Scientist: The target is N-acetylglutamate synthase from Actinomycetota, possibly a single domain: MDGRRFRAVQDTVGGEVGTETEFTYHEHDGEVWAEYGGGGVRRGFLVGTREGDRLDFRYSQLNTAGETSSGHCVTVVTTLPDGRIRLDETWEWESRPGSGTSAIEEPPHADRATRAE

The starting design is an 87-residue minibinder: SERAAALAEHFELAASFRSRVDELQRRGALSAALEAEFNRLQKMAFEIAKGPGPYGLYEKEYRQMKVLIREQKALLRRLDEAVRRAQ

Backbone model:
């Protein structure tokens, strides 16, 4: 998934990520990290591990109100029939109460500012 | 596999709550009891997800996932009823 870009499929209940939030994922030897921003997130970063189709990571983010928050996310990696990757996330804040479920996907190629790889 | 299908069903149910919760919140009709149950199931989902096995679900996590799915379906019915009554 190294160098691939994702967007939230819907706004998040209890979270700050929305459909304007863009993620750029990186991966090397079972290590994963990403940068994200947009929607309610000014700057976001995550770091963790991948084993098979499971990600386990911590994230930290600065929201548009200037507040920082952090949490733990476990993610299922799925390849869609058209070859795009979907990430189904289950997360819990560690800096405050709350948990949730969300999904991000690579945007469809027809929606395309994304260059062919 | 049955386990991959259960994961997919769980995530589909979780995603389906969003429009109903938004509708009820917009109308001021999301009761404290419904909100508490929604939050309880989200916490249960995370406890299953962080279990000791990979997200291919060991037998214990798979049994817990089936319980979660049953309770998500029950919540979905309660949310649908609440949306109908708020109309």
């Amino acid at each position: 998934m190294d160098g691939r870009r994702f967007r939230a499929v819907q706004d998040t209940v209890g979270g700050e990520v929305g459909t304007e939030t863009e993620f750029t994922y990186h991966e090397h030897d079972g290590e994963v990290w990403a940068e994200y921003g947009g929607g309610g997130v000014r700057r976001g970063f995550l770091v963790g591990t991948r084993e098979g189709d499971r990600l386990d990571f911590r994230y930290s983010q600065l929201n548009t109100a200037g507040e920082t928050s952090s949490g733990h996310c476990v993610t299922v990696v799925t390849t869609l029939p058209d070859g795009r990757i979907r990430l189904d996330e289950t997360w819990e804040w560690e800096s405050r109460p709350g948990s949730g479920t969300s999904a991000i996907e690579e945007p469809p190629h027809a929606d395309r500012a994304t260059r062919a790889e | 596999s049955e386990r991959a299908a259960a994961l997919a069903e769980h995530f589909e149910l979780a995603a389906s709550f969003r429009s109903r919760v938004d509708e009820l919140q917009r109308r001021g009709a999301l009761s404290a009891a419904l909100e508490a149950e929604f939050n309880r199931l989200q916490k249960m989902a995370f406890e299953i997800a962080k279990g000791p096995g990979p997200y291919g679900l060991y037998e214990k996590e798979y049994r817990q996932m089936k319980v979660l799915i049953r309770e998500q379906k029950a919540l979905l019915r309660r949310l649908d009823e609440a949306v109908r009554r708020a109309q």

Where do they meet?

Colleague: The binder's first two helices and a loop lie against the target's strands and neighbouring loops. The site mixes nonpolar target residues, including V13, V74 and V76, with charged ones like R54, D88 and E92. Every structure and outcome here is computed, with no measurement behind it.

Scientist: Binder F11 in helix 1 touches target V76 and D88, and loop residue Y55 shares that valine. Is F11->L + Y55->W predicted to bind more strongly than the start?

Colleague: No, far more weakly in the model, so the start remains the incumbent. Leucine keeps only target D88, and tryptophan finds no lasting partner. Uncovering target V76 probably hurts, though neither mutation can be blamed alone.

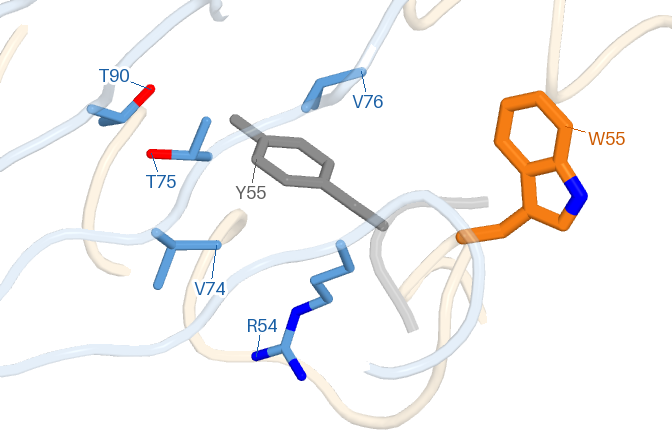
Y55->W near target V74 and V76, with the old side chain gray, the new one orange and target residues blue. Each close-up shows one of several predicted models, with close polar atoms joined by dashes; the text counts only contacts that most of the models share.

Scientist: In helix 2, Q42 meets target S99 and G100, while A49 touches target R54, V74 and T90. Does Q42->N + A49->M undermine predicted binding?

Colleague: No, it builds on it, and both mutations carry forward. Asparagine adds a hydrogen bond to the target S99 backbone, perhaps because its shorter side chain positions the amide better. Methionine keeps target T90 and a backbone bond to R54. Either mutation could be responsible.

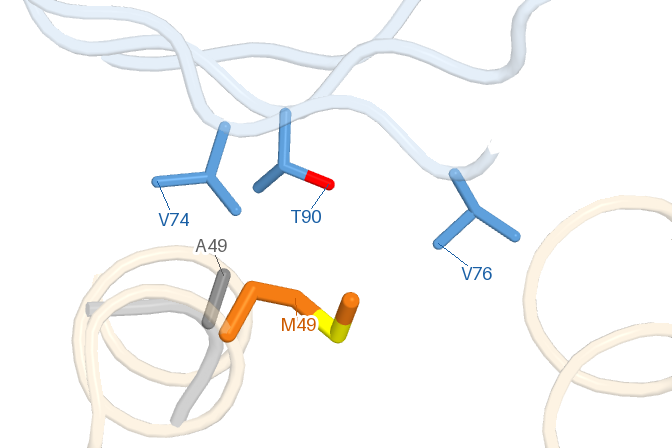
A49->M beside target V74, V76 and T90.

Scientist: Binder F11 rests on target V76 and D88, and loop residue P54 grazes target R54. True or false: F11->L + P54->W lowers predicted affinity.

Colleague: False; it is about level, and the incumbent stays. Leucine keeps both partners this time, and tryptophan reaches target D53, R54 and V76. Binder R18 trades its bonds to the target D11 and T12 backbone for one to T101, so gains and losses may cancel.

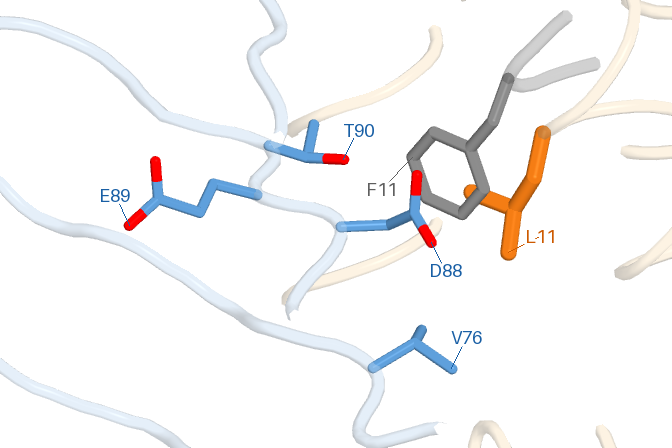
F11->L beside target V76 and D88.

Scientist: F11->N + N42->L + G53->A changes that phenylalanine, the asparagine bonded to target S99, and a loop glycine skimming target R54. Is tighter binding expected?

Colleague: No, predicted binding is far weaker, with no reliable placement of the binder. Contacts therefore cannot explain it, though losing both an aromatic ring and the amide at binder position 42 is a plausible cause.

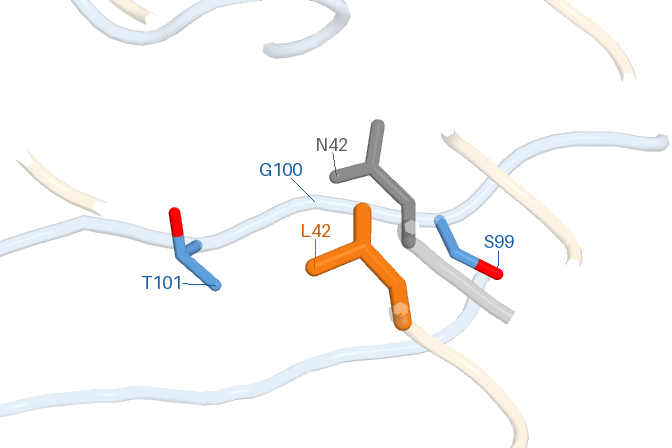
N42->L near target S99 and G100.

Scientist: Is F11->Y + N42->Q a stronger binder in the predictions? It alters those same contacts with target V76, D88 and S99.

Colleague: No, it is predicted weaker. Tyrosine hydrogen-bonds to target T90 and touches D88 and T101, but leaves V76. Glutamine loses the bond to target S99. The new hydroxyl apparently cannot repay those losses.

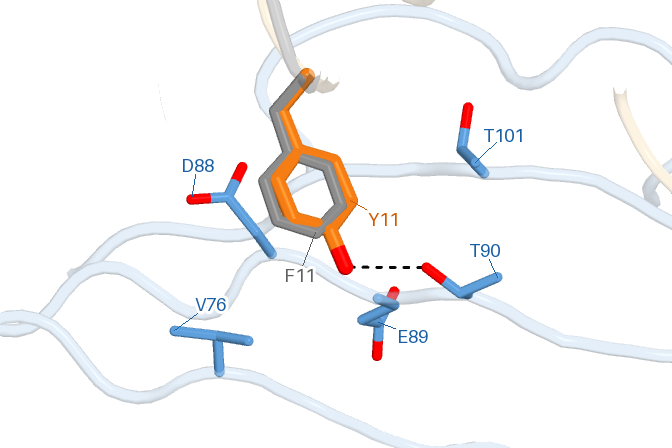
F11->Y among target V76, D88, T90 and T101.

Scientist: H10 in helix 1 brushes target T101, and the backbone of K50 in helix 2 bonds to target R54. Does H10->Q + K50->E undermine the incumbent?

Colleague: Yes, predicted binding falls sharply. Both contacts survive and glutamate adds target H72, so the contacts don't explain it. Reversing a charge against this acidic target may be costly.

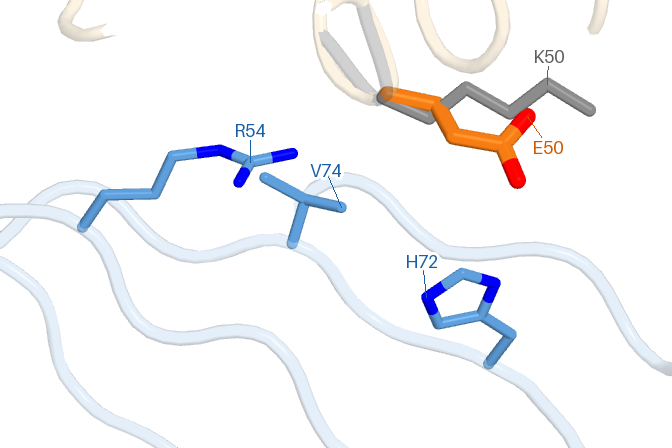
K50->E near target R54 and H72.

Scientist: In helix 1, R18 grips the target loop from Q10 to V13, with a salt bridge to D11. Binder F11 covers target V76, and A45 in helix 2 grazes target T90. True or false: F11->Q + R18->V + A45->H reduces modelled binding.

Colleague: True, greatly, and no dependable complex emerges. Valine lacks arginine's reach and charge, and glutamine lacks the ring, so helix 1 may lose its footing.

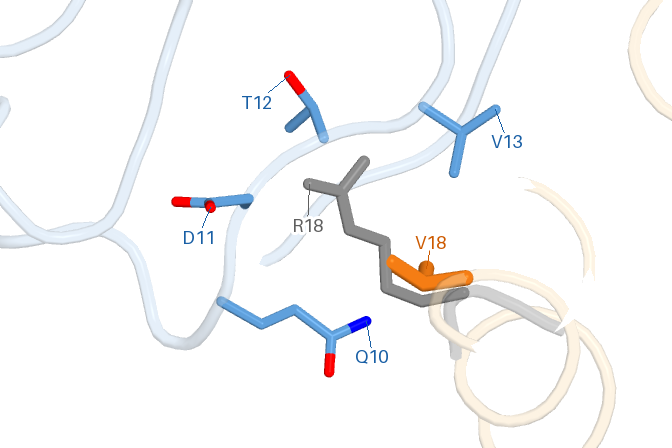
R18->V beside target Q10, D11, T12 and V13.

Scientist: In the binder loop, P52 has no regular partner and P54 only skims target R54. Is P52->S + P54->A predicted to bind more tightly?

Colleague: Yes, and it becomes the incumbent. Serine hydrogen-bonds to target R54 through backbone and side chain. Alanine touches target E51 and pairs backbone to backbone with D53 and R54, although binder G51 loses its bond to that arginine. Proline restricts the chain and lacks an amide hydrogen, so the loop may now fit better.

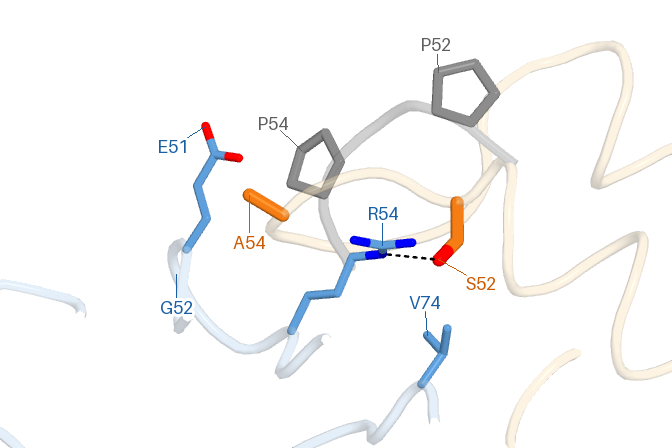
P52->S + P54->A near target E51, G52 and R54.

Scientist: S52->R + Y55->G replaces that serine and the tyrosine now lying against target G52 and D53. Is this variant computed to be stronger?

Colleague: No, roughly equivalent, so it isn't kept. Arginine forms a salt bridge with target D53, touches V76 and keeps the backbone bond to R54. Glycine's backbone also bonds to target D53. These gains may offset backbone bonds lost at binder M49 and A54.

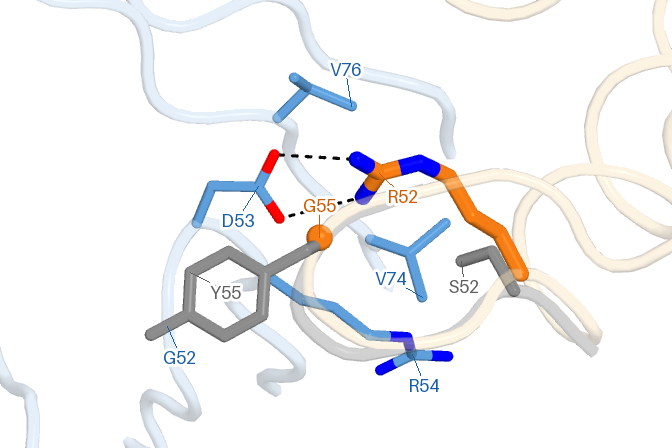
S52->R + Y55->G near target D53, R54 and V76.

Scientist: In helix 1, A15 hardly reaches target Q10 and D22 has no steady contact. Binder A54 pairs with the target D53 and R54 backbone. Does A15->E + D22->L + A54->P undermine binding in the model?

Colleague: No, it improves it, giving a new incumbent. Glutamate forms a salt bridge with target R86, and leucine lies on D11 and V13. The restored proline keeps target E51 and D53 but loses the R54 bond. Matching charge and added nonpolar contact along helix 1 probably outweigh that, though no mutation is isolated.

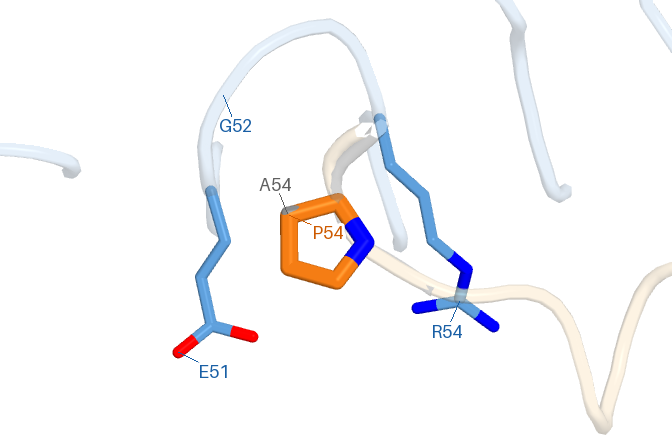
A54->P near target E51, G52 and R54.

Scientist: A4 in helix 1 has no lasting contact, while binder S52 bonds to target R54. True or false: A4->S + S52->A weakens predicted binding.

Colleague: False; it holds about even, and the incumbent stands. Binder position 4 stays unengaged. Alanine retains the backbone bond to target R54, while binder M49 loses its own. The hydroxyl of binder S52 looks dispensable.

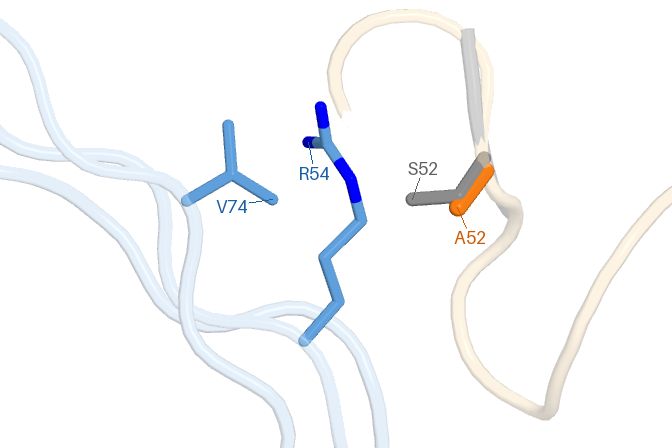
S52->A beside target R54 and V74.

Scientist: Binder M49 covers target V74 and T90, and both it and binder K50 make backbone bonds to target R54. Is M49->N + K50->V expected to bind more tightly?

Colleague: No, the prediction is weaker. Those bonds persist, asparagine keeps target T90, and valine takes over V74. However, binder N42 and S52 lose side-chain hydrogen bonds, suggesting that helix 2 and the loop sit less well.

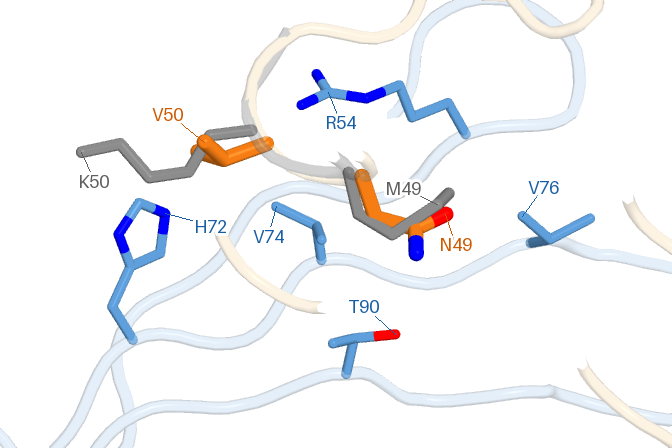
M49->N + K50->V near target R54, V74 and T90.

Scientist: S52->A + E61->Q removes the hydroxyl bonded to target R54 and changes a helix 3 residue without a target partner. Is it predicted to be stronger?

Colleague: No, about the same, so nothing carries forward. Glutamine makes no steady contact, alanine keeps its backbone bond to target R54, and binder M49 again loses its own. Backbone seems to matter more than side chain at binder position 52.

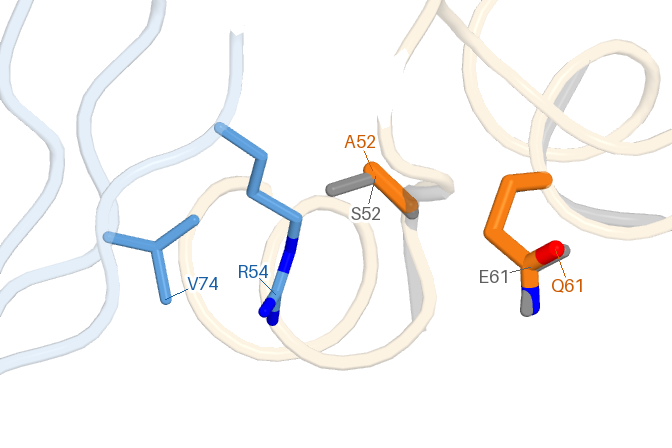
S52->A + E61->Q, with target R54 and V74.

Scientist: L7 in helix 1 touches target V76, and F46 in helix 2 spans target H72, T90, W91 and E92. Does L7->M + F46->R undermine the incumbent?

Colleague: Yes, computed binding drops. Arginine gains hydrogen bonds to target H72 and T90 and a salt bridge with E92, but loses W91. Methionine leaves target V76, and binder A14 and N42 also lose contacts. The polar bonds may not repay poorer packing and the cost of stripping water from a charge.

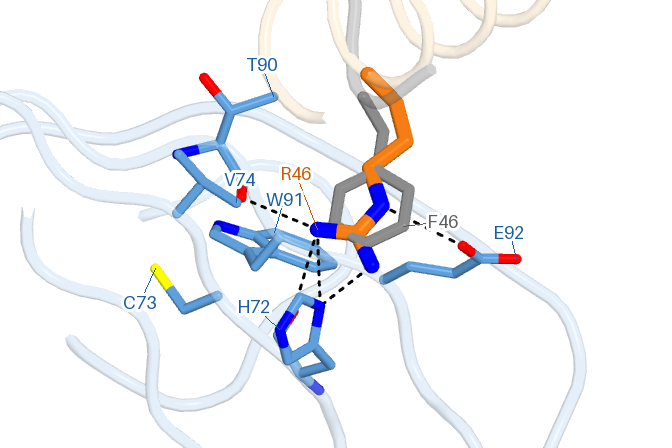
F46->R among target H72, T90, W91 and E92.

Scientist: Binder F11 lies on target V76 and D88, and binder E15 pairs with target R86. True or false: F11->P + E15->R is expected to bind less well.

Colleague: True, by a wide margin, and the model cannot place it with confidence. Proline probably distorts helix 1, while arginine could repel target R86.

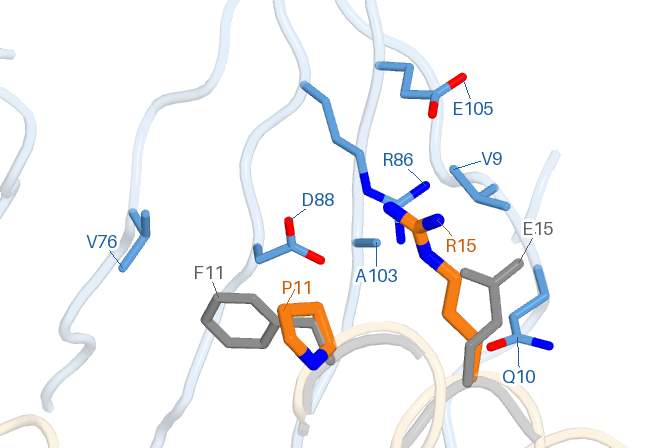
F11->P + E15->R laid onto the earlier design's pose, near target V76, R86 and D88.

Scientist: Along helix 1, F11->R + A14->L + V21->Y changes that ring, an alanine on target T101 and a valine on target V13. Is modelled binding tighter?

Colleague: No, weaker. Leucine and tyrosine keep those partners, and arginine forms a salt bridge with target D88. But both it and binder L7 leave target V76, which again may be the costly loss.

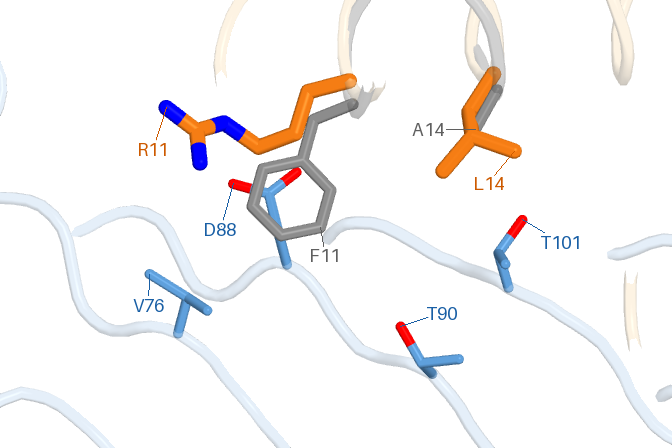
F11->R + A14->L near target V76, D88 and T101.

Scientist: Which design ranks best overall?

Colleague: The one carrying A15->E + D22->L + Q42->N + A49->M + P52->S. It is predicted to bind far better than the start, with a confidently modelled interface: SERAAALAEHFELAESFRSRVLELQRRGALSAALEAEFNRLNKMAFEIMKGSGPYGLYEKEYRQMKVLIREQKALLRRLDEAVRRAQ

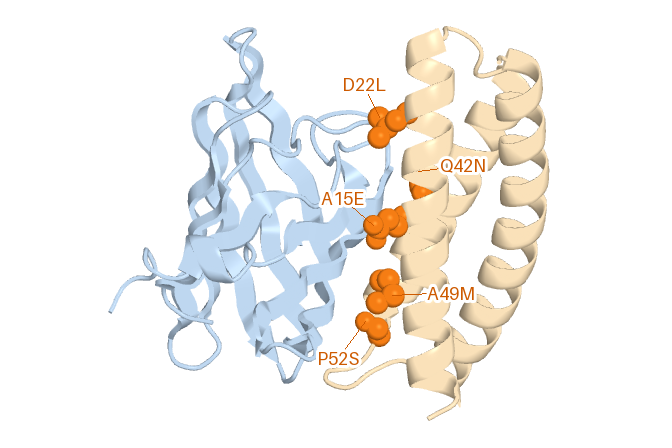
The final complex, with the target pale blue, the binder pale orange and side chains differing from the start as orange spheres.

Scientist: What does this target want from a binder?

Colleague: The predictions favor nonpolar cover over the strands: binder L7 and F11 on target V76, binder M49 on target V74 and T90, and binder F46 across target H72 and W91.

Around that core, they favor an acid at binder position 15 facing target R86, arginine at 18 reaching target Q10 and T101, leucine at 22 against target V13, and a short amide at 42 bonding to target S99. The binder loop tolerates varied side chains and appears to work mainly through backbone bonds to target D53 and R54.

They disfavor polar residues or proline at binder position 11, arginine at 15 or 46, valine at 18 and glutamate at 50. Since the mutations come in combinations, each preference is an inference. Repeatedly, though, a new polar bond fails to rescue a variant that gives up nonpolar contact with target V76.